A surface that mixes nonpolar side chains with charges and exposed backbone poses an awkward chemical problem. A binder has to displace water from it without leaving polar groups stranded, and has to fit its shape as well. The site studied here, on an EAL domain-containing protein, was such a mixture, spread over strands, loops and helices.

The target sequence: MPTLPVCRACRDGQDFPTAITMAFQPIVDVATRRIYAGEALVRGVDGASAASILGAVDERNRYAFDQACRIKAIECAAAIALPALLSINFMPNAVYNPEHCLRATLEATEHYQWPLHSIIFEVSEQEHMADPAHLLGILRAYQARGLKTAIDDFGAGYAGLGLLADFQPDLLKLDIALVRGIHTDRSRQAIVRHVTGMCEELGIAVIAEGIEEADEYRTLRDLGIHLQQGYLFARPQLRALPPVHWPD

The starting binder, a 125-residue nanobody: QVQLQESGGGLVQPGGSLRLSCAASGFTSSIHEIGWFRQAPGKEREFVAASYWFINNPNYADSVKGRFTISTDNAKNTVYLQMNSLNSGDTAVYYCAANTNPAYLLELSTGYIYWGQGTQVTVSS

This is the structural model for those sequences.
């Protein structure tokens, strides 16, 4: 094993006490009927919900939890031979040194023979509000290593356009508040149309999430968003990529 | 930033097979989707097949489904097109193409696309 400086969080932190696994929910490409990515969603090994697992996360075990999730997501993706990109949620407040804290991820990709450049790291827009310089530092470091980056929950907070002016992620996930009922909402249609156009100019792919109705899907497709996710297509499935329902 | 070079074209009889290769170089880690287009004389360039670069996940034009197979080997920085049951309609210059942004799809010909120089495939009796 190569020797790296010990991260303070690693040295002083506690192990995460609960055995975890991953469920996968597809992010689909509706234009070509392909599965673009599987989002890894933490669960207990016997199916305990993400909310239950996250309830056991605290300041002392946060680093161990974040690292365990990254490693388990890669392990599970390889075990199911996930035929898509792998999307992993991470906690910026668990990342003390981006280069050091990425080491376990790199080792897991080698061990499980998962392509490093097929990984997307997702983080909520709200994490930018907490510590903008820290988040941008992490995202820039990950992108420099060839990892894809995604900003999640865009439009749910106040960071918005300022974030995109300072950093262009590879992907941007529209918050459910912009998506729900969009087919009958002229204001949301106008906003999403222009966000999509802005993202196209900046080289950012837009994902619409939380889609539950065929008319939501059709409206978003007609606005130019071919990457979509929601229960309309598939619900998360424990240790598997569920079959996709194609509404057309 | 990404360079693509095709090989494997040639003359083949109807019903025959060919295998095209495309070697990628430069910043190949930035490639998202890679694939093939073709252009017959006097016609517009048309989509043939594509796959995600790091995960073999193919998309085919209707005219080639079941006859052509795309595959990637990103350890060798190479994409292949296995062409079977060739007919005269398959005669064209075949171009390797790649994009580096998941917002864009090769089939829709949107955004920035890197192109190879092309390789001639001729199906003739």

Residues are numbered sequentially along each chain, with no antibody numbering scheme. Every structure and effect below was computed rather than measured, by modelling each complex and comparing how the interfaces were rated.

In the starting model, the binder's CDR1 reached target Y36 and H117, and binder E33 formed a salt bridge with target R34. CDR2 spanned the target's R34 to Y36 strand and the stretches around P83 and P115, while CDR3 met target D29, Y36, E200, G203, A205 and H226. Each mutant carried one swap in the binder and was compared with the template, meaning the best design up to that point.

The first mutant was N57L, in CDR2. The asparagine hydrogen-bonded to the backbone of target I35 and P83, and its own backbone bonded to target R34. The mutant was predicted to bind far worse, and the model could not place it reliably. Leucine is close to asparagine in size but has no amide, so it probably left the target's backbone groups without a partner.

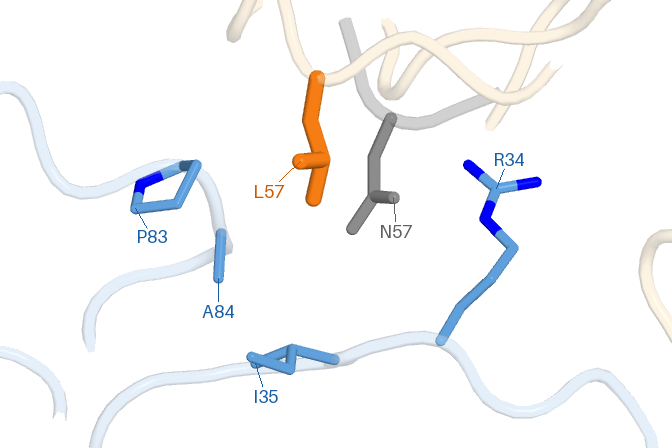
N57L is shown beside target R34, I35, P83 and A84, with the old side chain in gray, the new one in orange and target residues in blue. Only one of the repeated predictions is pictured each time, with dashes for its possible hydrogen bonds; the text counts only contacts that most of the models share.

Two residues along, N59D replaced an amide that rested against target T32 and R34. This swap was predicted to be neutral, and the template stayed as it was. Aspartate kept both contacts but formed no salt bridge with R34, a reminder that placing opposite charges near each other does not guarantee a gain.

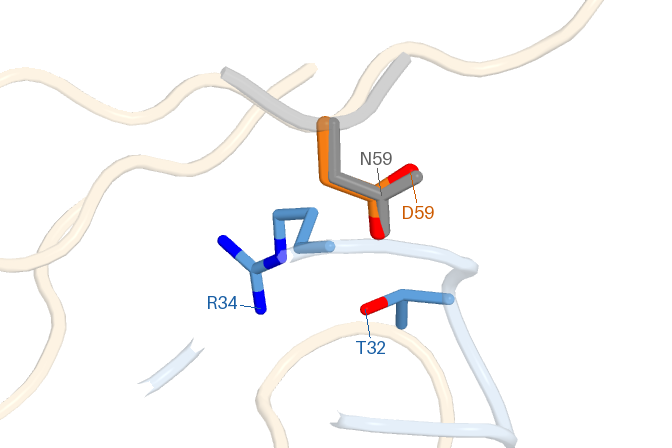
N59D is shown with target T32 and R34.

I55W altered the CDR2 residue that sat among target P83, A84, W114, P115 and S118. It scored far below the template and gave no dependable binding mode. Tryptophan suits nonpolar surroundings in general, but its two fused rings may have been too bulky for this pocket.

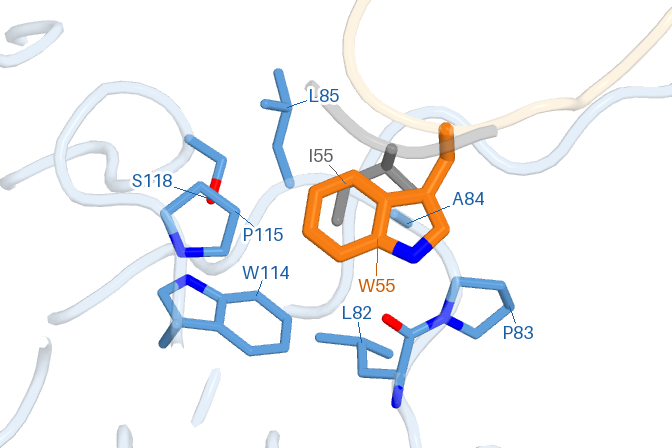
I55W is shown amid target L82 to L85, W114, P115 and S118.

In Y52L, the swap removed a CDR2 ring that lay against target R34 and Y36. Affinity was expected to stay about the same, so the tyrosine was retained. The leucine touched target L85 instead, and CDR3 rearranged its contacts: binder L105 left target D29 for Y36 and L227, while binder P102 lost Y36. The new nonpolar contacts may have roughly offset those given up.

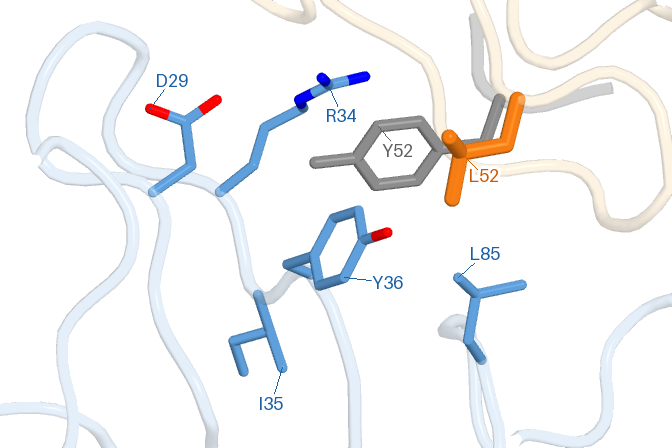
Y52L is shown near target D29, R34, Y36 and L85.

H32Y changed a CDR1 histidine that leaned on target Y36. The prediction was for much weaker binding, with no well-defined complex. A longer ring may not have fitted here, or may have disturbed the loop, but a single swap with no reliable contacts could not settle the cause.

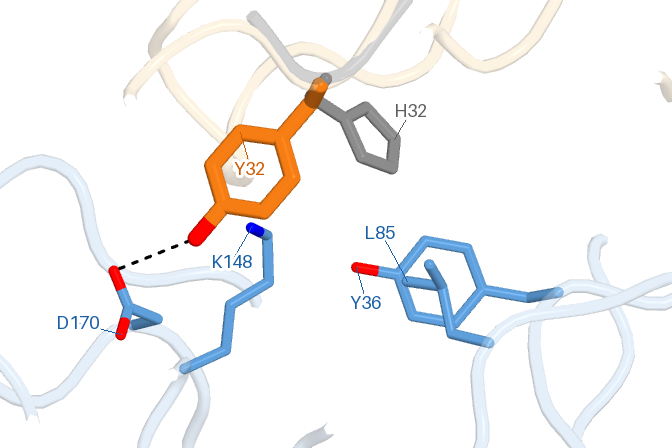
H32Y is shown with target Y36, L85, K148 and D170.

Y52E returned to the tyrosine lying against target R34 and Y36. It was predicted to be strongly deleterious, and the binder's position became uncertain. Although R34 offered a positive charge, glutamate probably sacrificed too much nonpolar surface, and it would also have been near the acidic target D29.

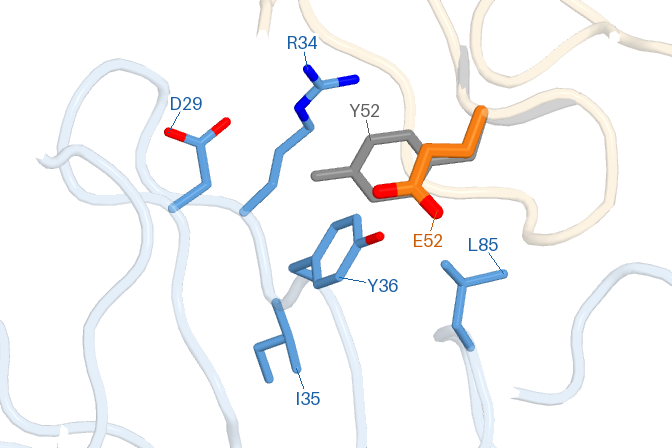
Y52E is laid onto the template's pose, near target D29, R34, Y36 and L85.

Next came F54K, at a CDR2 phenylalanine touching target P115 and H117. This mutant was predicted to bind worse. Lysine kept the contact with P115 but lost H117, and binder P102 parted from target Y36. A flexible, charged chain was likely a poor substitute for a flat ring against the histidine.

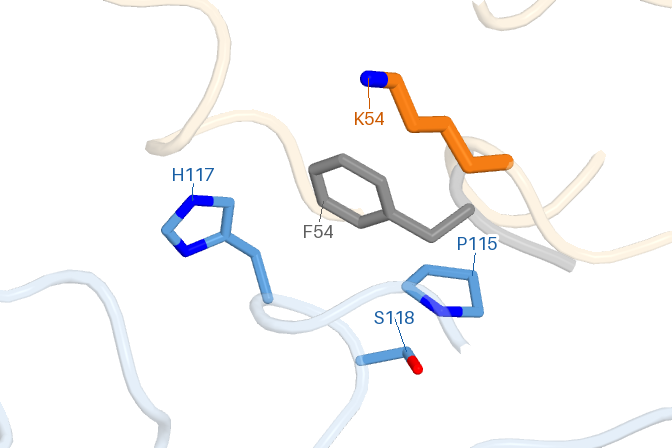
F54K is shown beside target P115, H117 and S118.

Y52R put a positive charge in place of the ring that contacted target R34 and Y36. It scored far below the template, with no trustworthy placement on the target. Repulsion from R34 could have contributed, but since glutamate also fared badly and leucine was tolerated, the simpler inference was that this position needed nonpolar bulk.

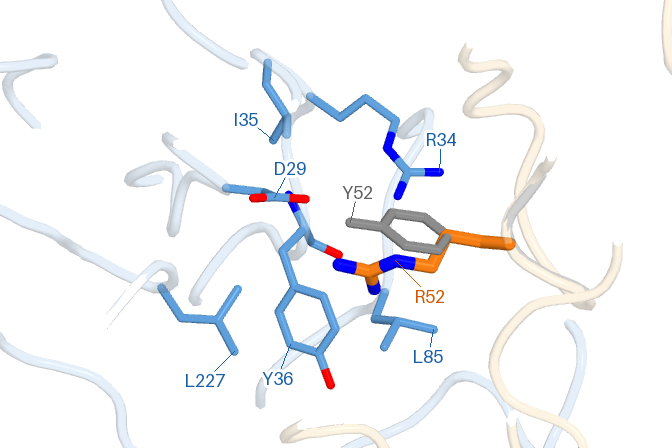
Y52R is laid onto the template's pose, among target D29, R34, Y36, L85 and L227.

I55F exchanged the isoleucine that met target P83, A84, W114, P115 and S118. The swap was expected to enhance affinity, and this mutant became the template. Phenylalanine kept all those neighbors and also reached target L85, suggesting that a single ring filled the pocket more fully without tryptophan's excess bulk. The gain came even though binder N57 lost its hydrogen bonds to the backbone of target I35 and P83.

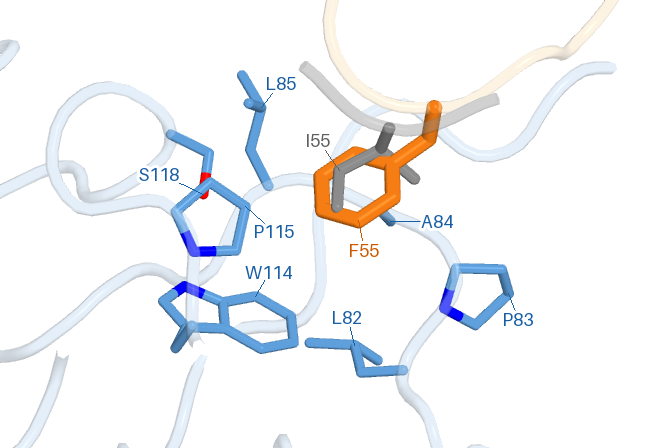
I55F is shown amid target L82 to L85, W114, P115 and S118.

On this template, N57Q lengthened an asparagine that now only lay against target R34 and bonded to it through its own backbone. The mutant was predicted to bind better and took over as the template, carrying I55F+N57Q. Glutamine kept the R34 interactions, nestled against target I35 and restored the hydrogen bonds to the I35 and P83 backbone. Its extra methylene probably brought the amide back within reach. Elsewhere, binder L105 gained a contact with target A31, and binder N101 lost its bond to the backbone of target G203.

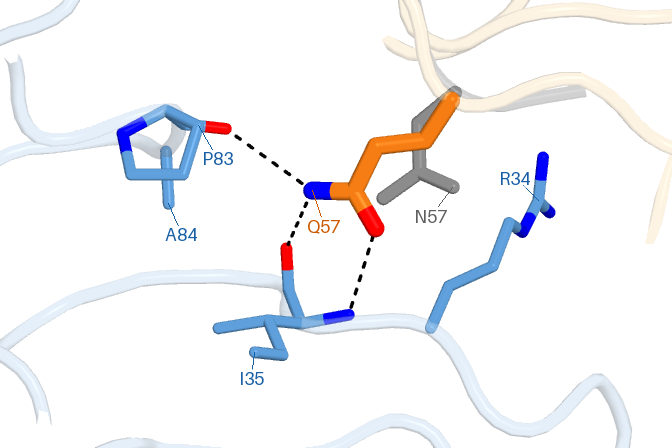
N57Q is shown beside target R34, I35, P83 and A84.

S109G removed the side chain of a CDR3 serine that had no consistent contact with the target. It scored above the template and was kept, giving I55F+N57Q+S109G. The glycine made no lasting contact either, so the interface offered no explanation. Glycine permits backbone angles that other residues disfavor and might have eased the loop's conformation, but that was only conjecture.

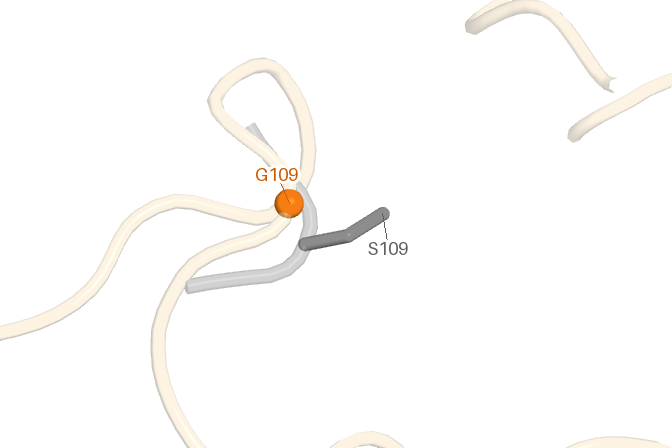
S109G is shown with no target residue close enough to be drawn.

F55D replaced the ring now surrounded by target P83, A84, L85, W114, P115 and S118. A large loss of affinity was predicted, and no convincing complex emerged. Aspartate would have left much of the pocket empty while burying a charge among largely nonpolar groups.

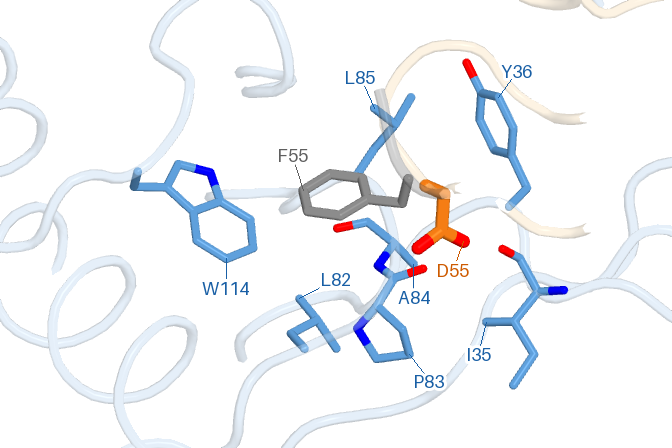
F55D is laid onto the template's pose, near target I35, Y36, L82 to L85 and W114.

With Q57F, the swap fell on the glutamine that touched target R34 and I35 and bonded to the backbone of I35 and P83. The mutant was predicted to bind much worse and could not be positioned with any certainty. Like leucine before it, phenylalanine had no side-chain group for hydrogen bonding, which strengthened the inference that this stretch of target backbone favored a polar partner.

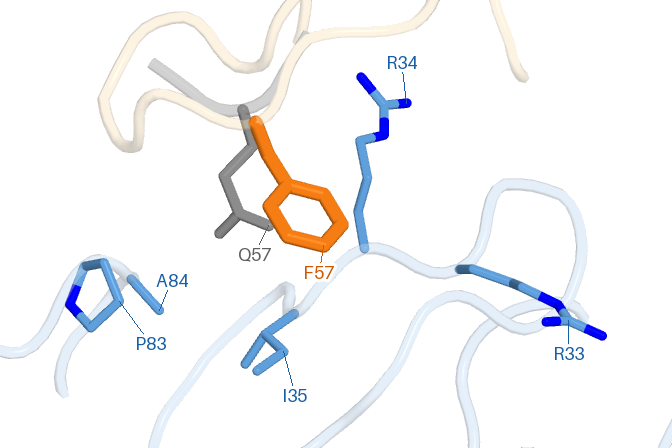
Q57F is laid onto the template's pose, beside target R33, R34, I35, P83 and A84.

F55V put a small branched side chain where the ring had spanned target P83 to L85, W114, P115 and S118. This was predicted to be highly deleterious. Valine still touched P83, A84 and L85 but no longer reached the other side of the pocket. Binder F54 also lost target L85 and S118, and binder P102 lost target L227, although binder N59 gained R34. Nonpolar character apparently counted for little without enough length.

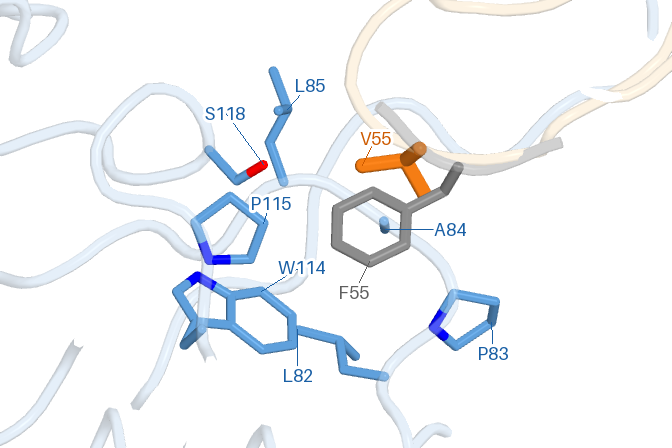
F55V is shown amid target L82 to L85, W114, P115 and S118.

F55Q placed an amide at the same position, in place of the ring between the target's P83 and W114 loops. It was expected to reduce affinity sharply. Glutamine hydrogen-bonded to the backbone of target Y36 but kept only A84 and L85 of the ring's neighbors. Binder F54, P102 and N59 changed contacts as they had with valine, and binder N101 regained its bond to target G203. The added hydrogen bonds evidently did not repay the lost nonpolar contact.

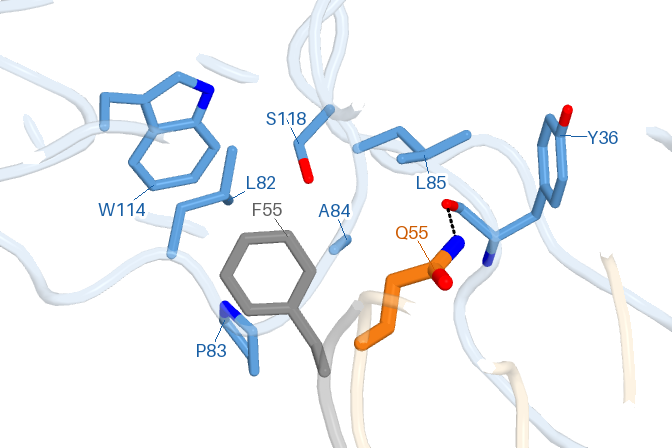
F55Q is shown with target Y36, L82 to L85, W114 and S118.

Y52S shortened the tyrosine, which in this template lay against target R34 and Y36 and also hydrogen-bonded to target D29. The mutant scored far below the template. Serine only grazed R34, and the losses spread: binder F54 traded target L85 for P115, binder Q57 lost its close contact with target I35, and binder L105 left target H226. As with the other swaps here, nonpolar bulk seemed to matter more than having a hydroxyl.

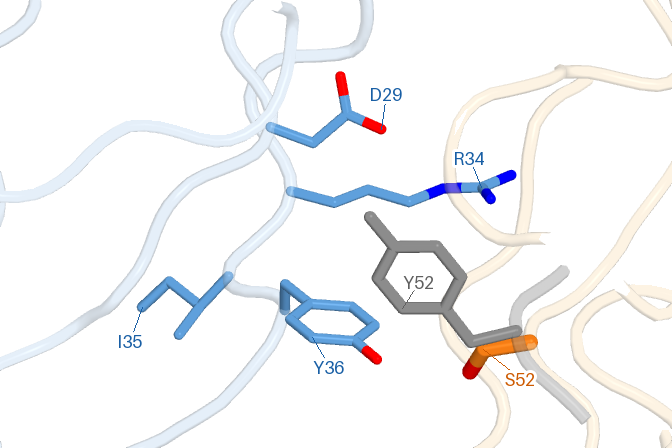
Y52S is shown near target D29, R34, I35 and Y36.

The best design overall was therefore I55F+N57Q+S109G. It was predicted to bind far better than the starting nanobody, and its interface was modelled with confidence.

Its sequence: QVQLQESGGGLVQPGGSLRLSCAASGFTSSIHEIGWFRQAPGKEREFVAASYWFFNQPNYADSVKGRFTISTDNAKNTVYLQMNSLNSGDTAVYYCAANTNPAYLLELGTGYIYWGQGTQVTVSS

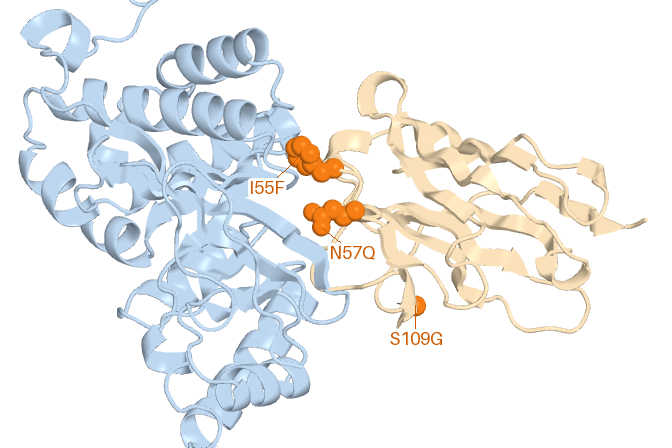
The final complex is shown with the target in pale blue, the binder in pale orange and the side chains that differ from the start as orange spheres.

For this target, the predictions favored a binder whose CDR2 matched both the size and the polarity of each part of the site. Position 55 needed a fairly large nonpolar side chain for the pocket formed by target P83 to L85, W114, P115 and S118. Phenylalanine ranked highest and isoleucine next, while the bulkier tryptophan, the smaller valine and polar or charged residues were ones to avoid. Position 57 called for an amide able to reach the backbone of target I35 and P83, preferably glutamine when paired with F55, and did not tolerate leucine or phenylalanine. Position 52, beside target R34 and Y36, accepted tyrosine or leucine but neither a charge nor a small polar group.

On thinner evidence, the predictions preferred phenylalanine to lysine at binder position 54, histidine to tyrosine at 32 and glycine to serine at 109, and were indifferent between asparagine and aspartate at 59. The salt bridge from binder E33 to target R34 and the contacts of binder P102 to L105 completed the modelled interface, though no swap tested them directly.